User: The target is a DED domain-containing protein from Bdelloidea: MDQNSLRLRTLLIDIGDKLSNDDRITLGFLLADDVPRRDLDTIARDKRTSMNIIWETLINRQKITPENVDYLILRLENIRRMDLVRQLKQYSSTVKSGNPVVKSSTSSDLFNRIDP

The starting nanobody, numbered sequentially rather than by an antibody scheme, is: QVQLVESGGGLVQPGGSLRLSCAASGRISSLPIMNWVRQPPGKGLEWVSGISGRGNFKVYADSVEGRFTIIRDNDKKMVYLQMTSLKTEDTAVYYCAKDYNIKILKSRPGASEGQGTQVTVSS

Backbone model:
Amino acid sequence: MDQNSLRLRTLLIDIGDKLSNDDRITLGFLLADDVPRRDLDTIARDKRTSMNIIWETLINRQKITPENVDYLILRLENIRRMDLVRQLKQYSSTVKSGNPVVKSSTSSDLFNRIDP
Amino acid sequence: QVQLVESGGGLVQPGGSLRLSCAASGRISSLPIMNWVRQPPGKGLEWVSGISGRGNFKVYADSVEGRFTIIRDNDKKMVYLQMTSLKTEDTAVYYCAKDYNIKILKSRPGASEGQGTQVTVSS
């Protein structure tokens, strides 16, 4: 699992833990077209079941990717969890600033001294 | 726009059954999420049940789980609430409402401007 995929899953676990029961039910209605019934039933039946099955389904269906979380941002905006929207936007900004890995120049230790 | 009309209420003894109906009319270009909310005498609104547009996601309030069933027939533009094992605390005016956010549904008489349908459960 690459670093960005691990960061995404860690973020999604944290977001899921912050959702209230009403948030999860309301979000379930917004996800109903994209998630199989068996996964949605976990939201309806067990208030302590994590959202992880839902997150993995959305990742497997490419609704959420490490590079694009807009699908979830829109839905969290619709349920008025702007604190979670900000968290996702911060993640998204970090991913965009982390364009393809650029290896630093190896072993070249030129000290650029900028002394006032 | 969509208009919603509730019907099927009545007087029933504890343990009895009723089926409420919600008829949708007007232009419907999508399959909206549909809900039942109720207002017991002298109390605020209580969300009862919701159903997704395709009917693949159904949720119930704890107080009615196992006794009530929400059903939709999209061809007839109908939503139903099948109530069984009715209790006196189920006495309320029942409204159907179009909205996905149950926090909002709990705070107002729903998107329906209809009169609701009275259910009275008494000996």

Advisor: All structures and binding changes here are computed predictions, with no measurement to confirm them.

User: Predict the consequence of S52L for target engagement.

Advisor: Probably far weaker engagement. The binder's S52, in CDR2, just grazes the target's F29 and A32, and with leucine the model finds no reliable pose. There may be too little room here for a larger side chain.

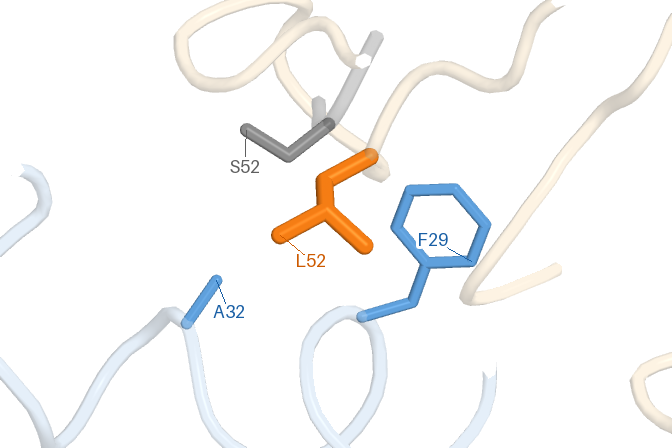
S52L beside target F29 and A32, with the old side chain gray, the new one orange and target residues blue. Only one of the repeated predictions is pictured each time, with dashes for its possible hydrogen bonds; the text counts only contacts that most of the models share.

User: Is the R54E mutant better, worse or a tie?

Advisor: A predicted tie. R54, also in CDR2, forms a salt bridge with the target's D33, which glutamate only brushes. Meanwhile, the binder's F57 gains contact with the target's A44. That may compensate, or the bridge may contribute little. The start remains the running best.

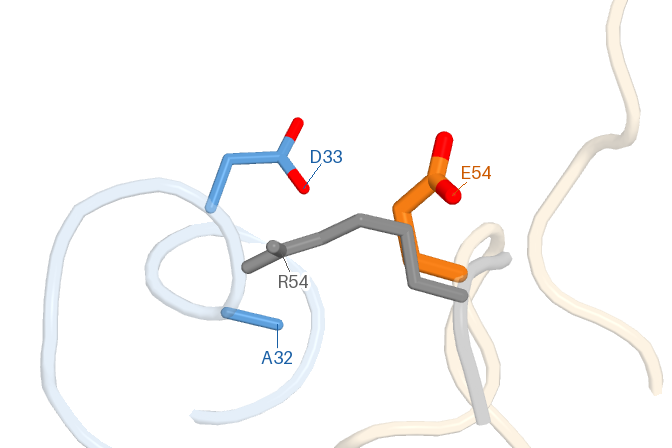
R54E with target A32 and D33.

User: Is S52F likely to hurt the interaction?

Advisor: Yes, it is predicted to hurt badly. Serine's light contact with the target's F29 and A32 gives way to a complex that cannot be placed with confidence. As with leucine, crowding is the likely cause.

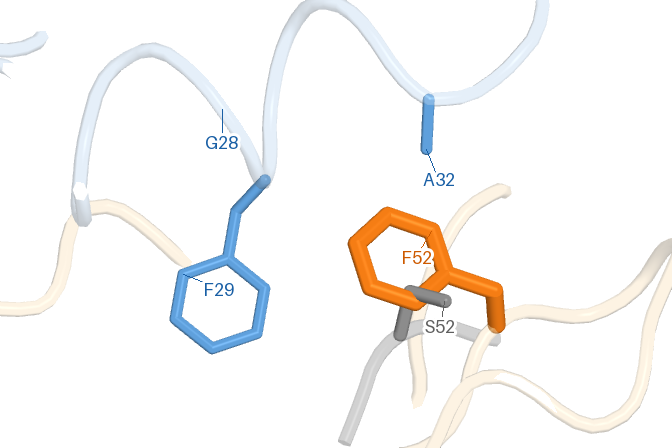
S52F with target G28, F29 and A32.

User: What would you expect from S52G?

Advisor: Expect roughly unchanged binding, so serine stays. Glycine still grazes the target's F29, though nearby contacts shuffle. The binder's N56 moves its hydrogen bonding from target A32 to R37, and binder P32 replaces Y100 against target L30. Y100 also loses its hydrogen bond to the backbone of target N78, and binder K103 nears the like-charged target R81. Small size seems to matter more at position 52 than the hydroxyl does.

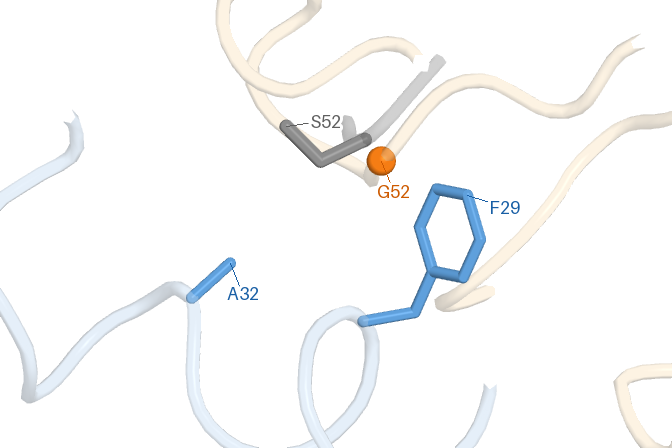
S52G with target F29 and A32.

User: Does R54K disrupt association with the target?

Advisor: No, predicted association improves, and this mutant becomes the running best. Lysine keeps the salt bridge to the target's D33, and the binder's framework residue W47 now rests against the target's I25. Since glutamate ties with arginine, charge alone cannot explain the gain. Lysine may allow a slightly different seating.

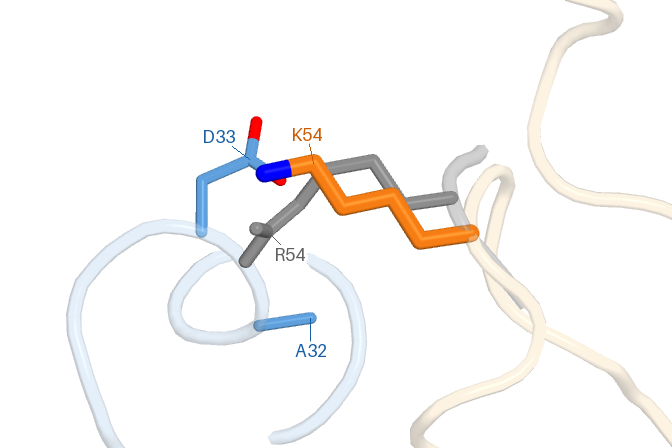
R54K with target A32 and D33.

User: With K54 in place, predict what I51P does to engagement.

Advisor: Probably far weaker engagement. The binder's I51 has only marginal contact with the target's F29, yet the mutant has no dependable pose. Proline removes a backbone hydrogen-bond donor and restricts the chain, so it may distort the strand entering CDR2.

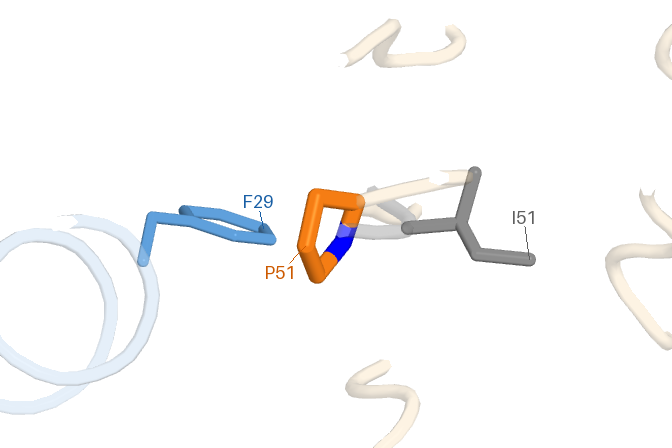
I51P laid onto the earlier design's pose, with target F29.

User: How would you tag K58I: better, worse or tie?

Advisor: Better, by prediction, and it joins R54K in the running best. On the strand leaving CDR2, both lysine and isoleucine merely skim the target's A44, so the contacts don't explain the gain. Isoleucine's preference for beta strands might help steady the binder's neighboring F57 and V59.

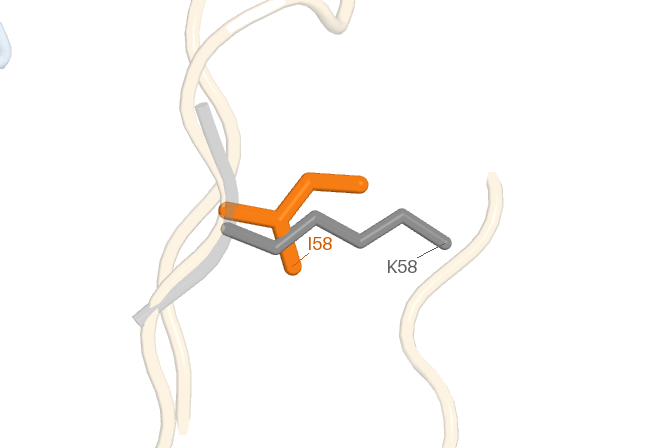
K58I, with no target residue close enough to draw.

User: Would G110I harm the interaction?

Advisor: No, the predicted interaction stays about the same, and the mutation is not kept. Neither residue at this CDR3 position makes lasting contact with the target, so the added hydrophobic bulk apparently has no partner there.

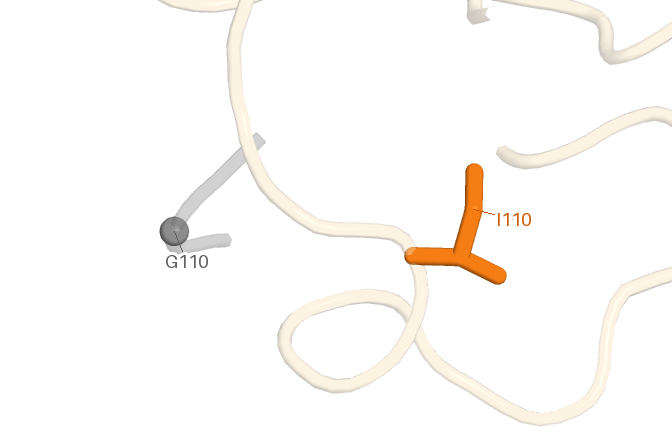
G110I with the old binder laid onto the new pose and no target residue near enough to draw.

User: What should happen if I33V is applied to the binder?

Advisor: Expect stronger binding, and the running best now carries I33V, R54K and K58I. At the end of CDR1, both isoleucine and valine lie against the target's F29, although the binder's V59 now loses contact with that ring. Valine is one carbon smaller and may accommodate the ring more easily while keeping the contact hydrophobic.

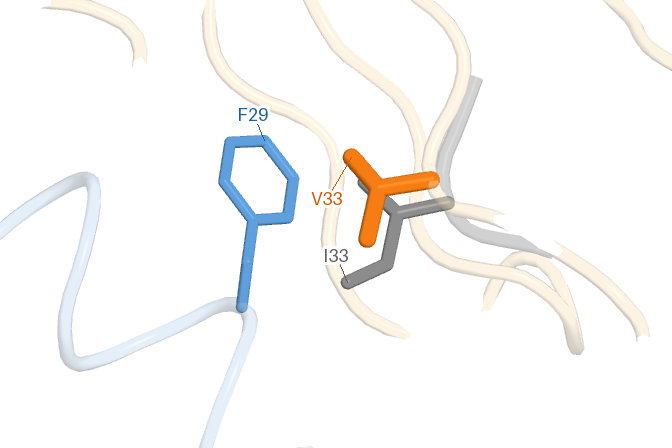
I33V with target F29.

User: Is association disrupted by V59T?

Advisor: Yes, severely, in the prediction. The binder's V59 sits against the target's I25 and A44, whereas threonine meets F29 and A44. The two side chains have similar shapes, but threonine swaps a methyl for a hydroxyl. Burying that polar group in a nonpolar patch, and losing I25, probably accounts for the drop.

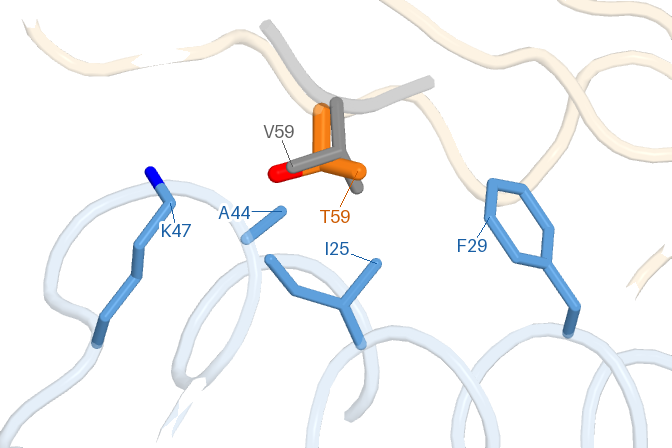
V59T with target I25, F29, A44 and K47.

User: What is the predicted effect of N101Y on engagement?

Advisor: Probably much weaker engagement. N101, in CDR3, fits against the target's T26, while tyrosine finds no stable contact. The binder also loses the backbone hydrogen bonds from its I102 to target T26 and from its Y60 to target K47, along with W47's contact with target I25. Binder V59 regains target F29, but binder K103 approaches the positive target R81. Such scattered changes suggest that the large ring shifts the whole binder.

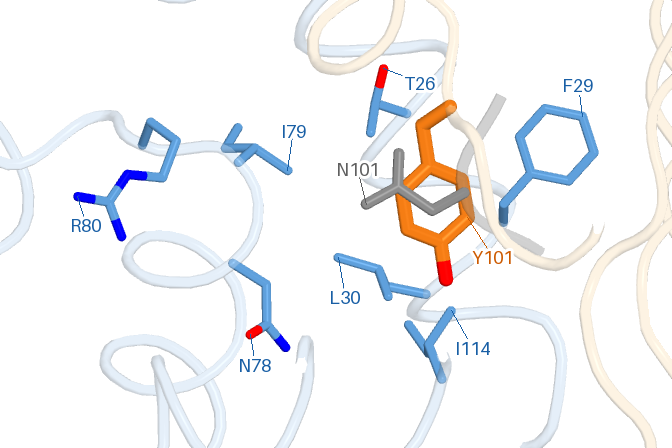
N101Y with target T26, F29, L30, N78, I79 and R80.

User: Better, worse or tie for Y100F?

Advisor: A computed tie, so tyrosine stays. Either ring at this CDR3 position lies against the target's T26, L30 and N78. The aromatic surface appears to do the work, with little added by the hydroxyl.

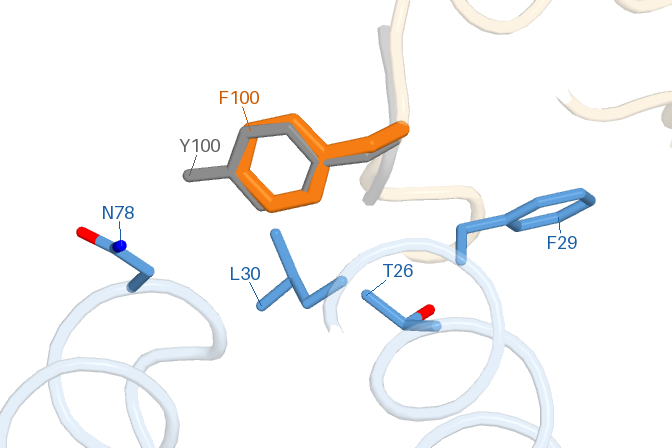
Y100F with target T26, F29, L30 and N78.

User: Is the interaction likely to suffer with S107N?

Advisor: No, it is expected to stay about the same, and serine is retained. Neither small polar side chain engages the target consistently from this part of CDR3.

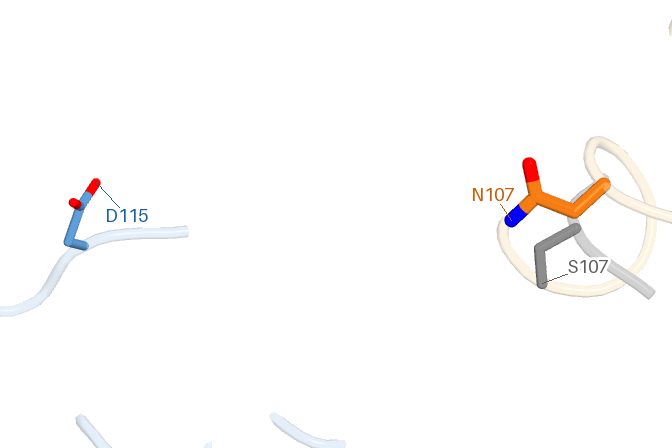
S107N with target D115.

User: What would you expect with N35D?

Advisor: Expect weaker binding. The binder's N35, just after CDR1, lightly touches the target's F29, while aspartate holds no contact. Binder V59 picks up F29, but the binder's W47, F57 and Y60 lose their links to the target's I25, I43 and K47, respectively. A negative charge is probably costly so near a hydrophobic patch, where water has limited access to it.

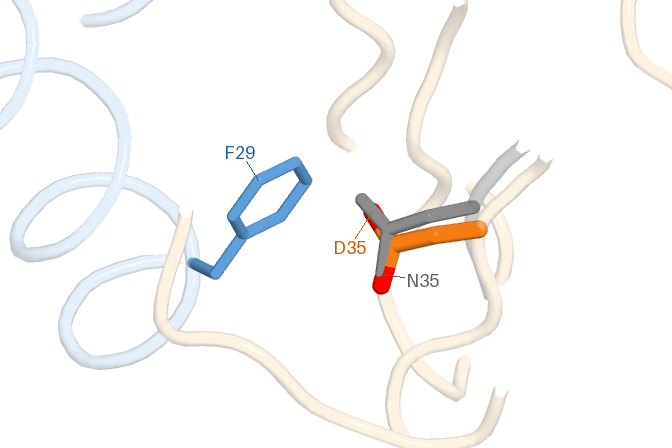
N35D with target F29.

User: Does F57M disrupt association?

Advisor: Yes, modelled association weakens. In the running best, F57 reaches from CDR2 into a surface formed by the target's helical residues I25, G28, F29, L40, I43 and A44. Methionine keeps most of these but misses A44. Binder W47 also leaves target I25, and binder Y60 loses its backbone hydrogen bond to target K47. A flexible chain probably fills this site less well than a broad, rigid ring.

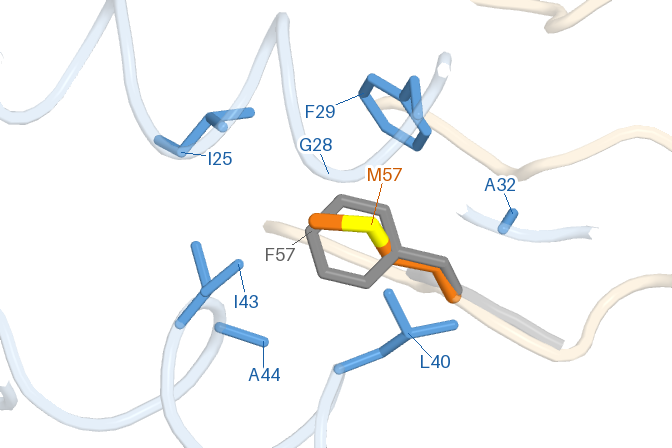
F57M with target I25, G28, F29, A32, L40, I43 and A44.

User: Predict how S107H affects engagement.

Advisor: Probably no real change, and the running best stands. Histidine, like serine and asparagine, forms no persistent target contact, which suggests a tolerant position.

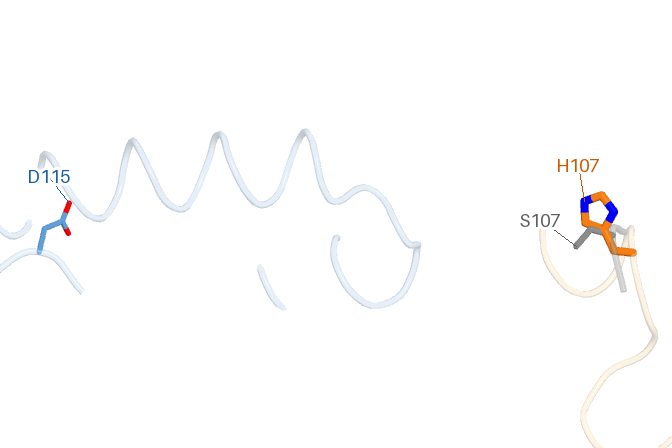
S107H with target D115.

User: Which tag fits V33A: better, worse or tie?

Advisor: Tie, as predicted, so valine is kept. Alanine still meets the target's F29, and the binder's V59 and Y100 now reach that ring too, with Y100 letting go of the target's N78. These neighbors may make up for the smaller side chain.

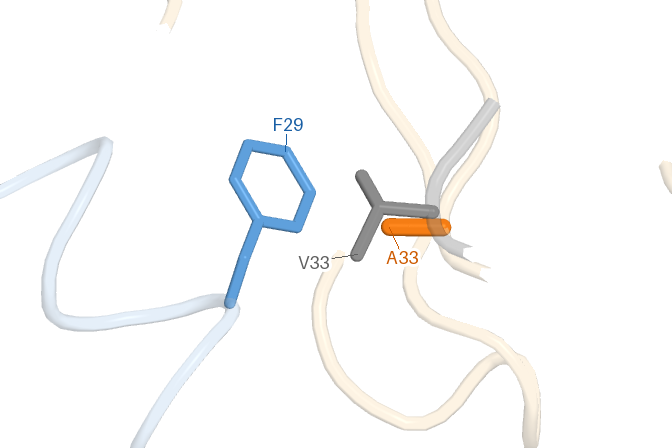
V33A with target F29.

User: Would F57R hurt the interaction?

Advisor: Yes, the predicted loss is large. Arginine keeps the target's F29 and L40 but gives up I25, G28, I43 and A44. It instead touches target A32, hydrogen-bonds to the backbone of L40 and forms a salt bridge with target D41. Elsewhere, binder N56 gains a hydrogen bond to target D33 and binder V59 meets F29, while the binder's Y60 and K103 lose hydrogen bonds to the target's K47 and I79. The new polar links apparently cannot replace a buried aromatic ring.

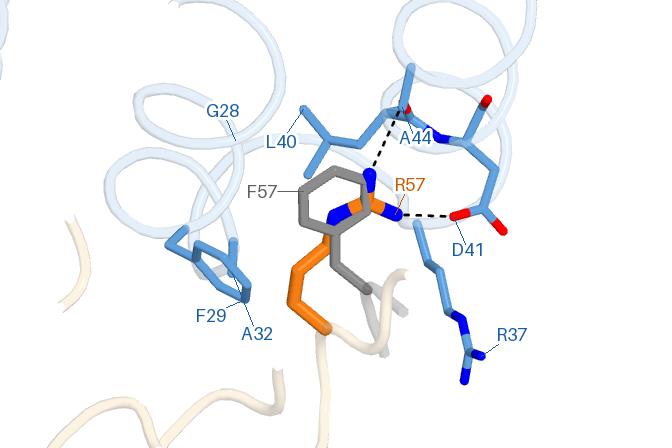
F57R with target G28, F29, A32, R37, L40, D41 and A44.

User: Which design is best overall?

Advisor: The one combining I33V, R54K and K58I, which has a confidently modelled interface and is predicted to bind far better than the start: QVQLVESGGGLVQPGGSLRLSCAASGRISSLPVMNWVRQPPGKGLEWVSGISGKGNFIVYADSVEGRFTIIRDNDKKMVYLQMTSLKTEDTAVYYCAKDYNIKILKSRPGASEGQGTQVTVSS

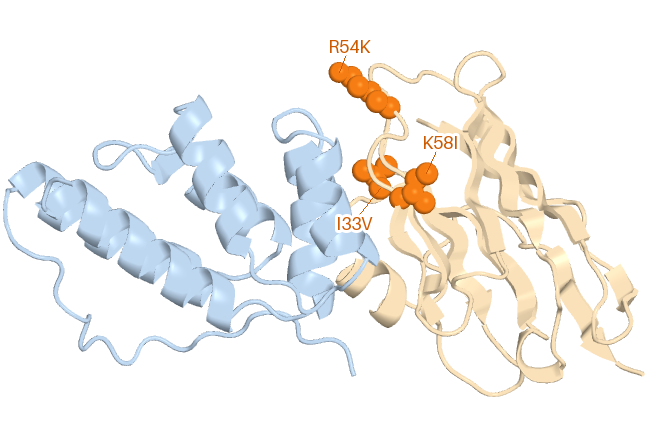
The whole final complex, with the target pale blue, the binder pale orange and side chains that differ from the start as orange spheres.

User: What does this target want from a binder?

Advisor: The predictions favor a close, nonpolar fit over the target's helical surface around I25, F29, L40 and A44. On the binder, that means an aromatic ring at 57, valine rather than threonine at 59, and a small hydrophobic residue such as valine or alanine at 33, with W47 alongside. Position 52 does best with something as small as serine or glycine. Tyrosine or phenylalanine at 100 covers the target's T26, L30 and N78, while the binder's N101 and I102 hold T26.

Complementary charges surround this core in the model. The binder's K54, D62, K103 and K106 pair with the target's D33, K47, D23 and D22, respectively. Of those binder positions only 54 is varied, and there lysine is favored for reasons that seem to go beyond charge. Isoleucine is favored at binder position 58 despite little contact, while the mutations at 107 and 110 make no clear difference.

The predictions argue against bulk at binder position 52, tyrosine at 101, proline at 51, and methionine in place of the ring at 57. They also disfavor bringing polarity or charge into the hydrophobic center, as N35D, V59T and F57R do, even when a new salt bridge comes with it.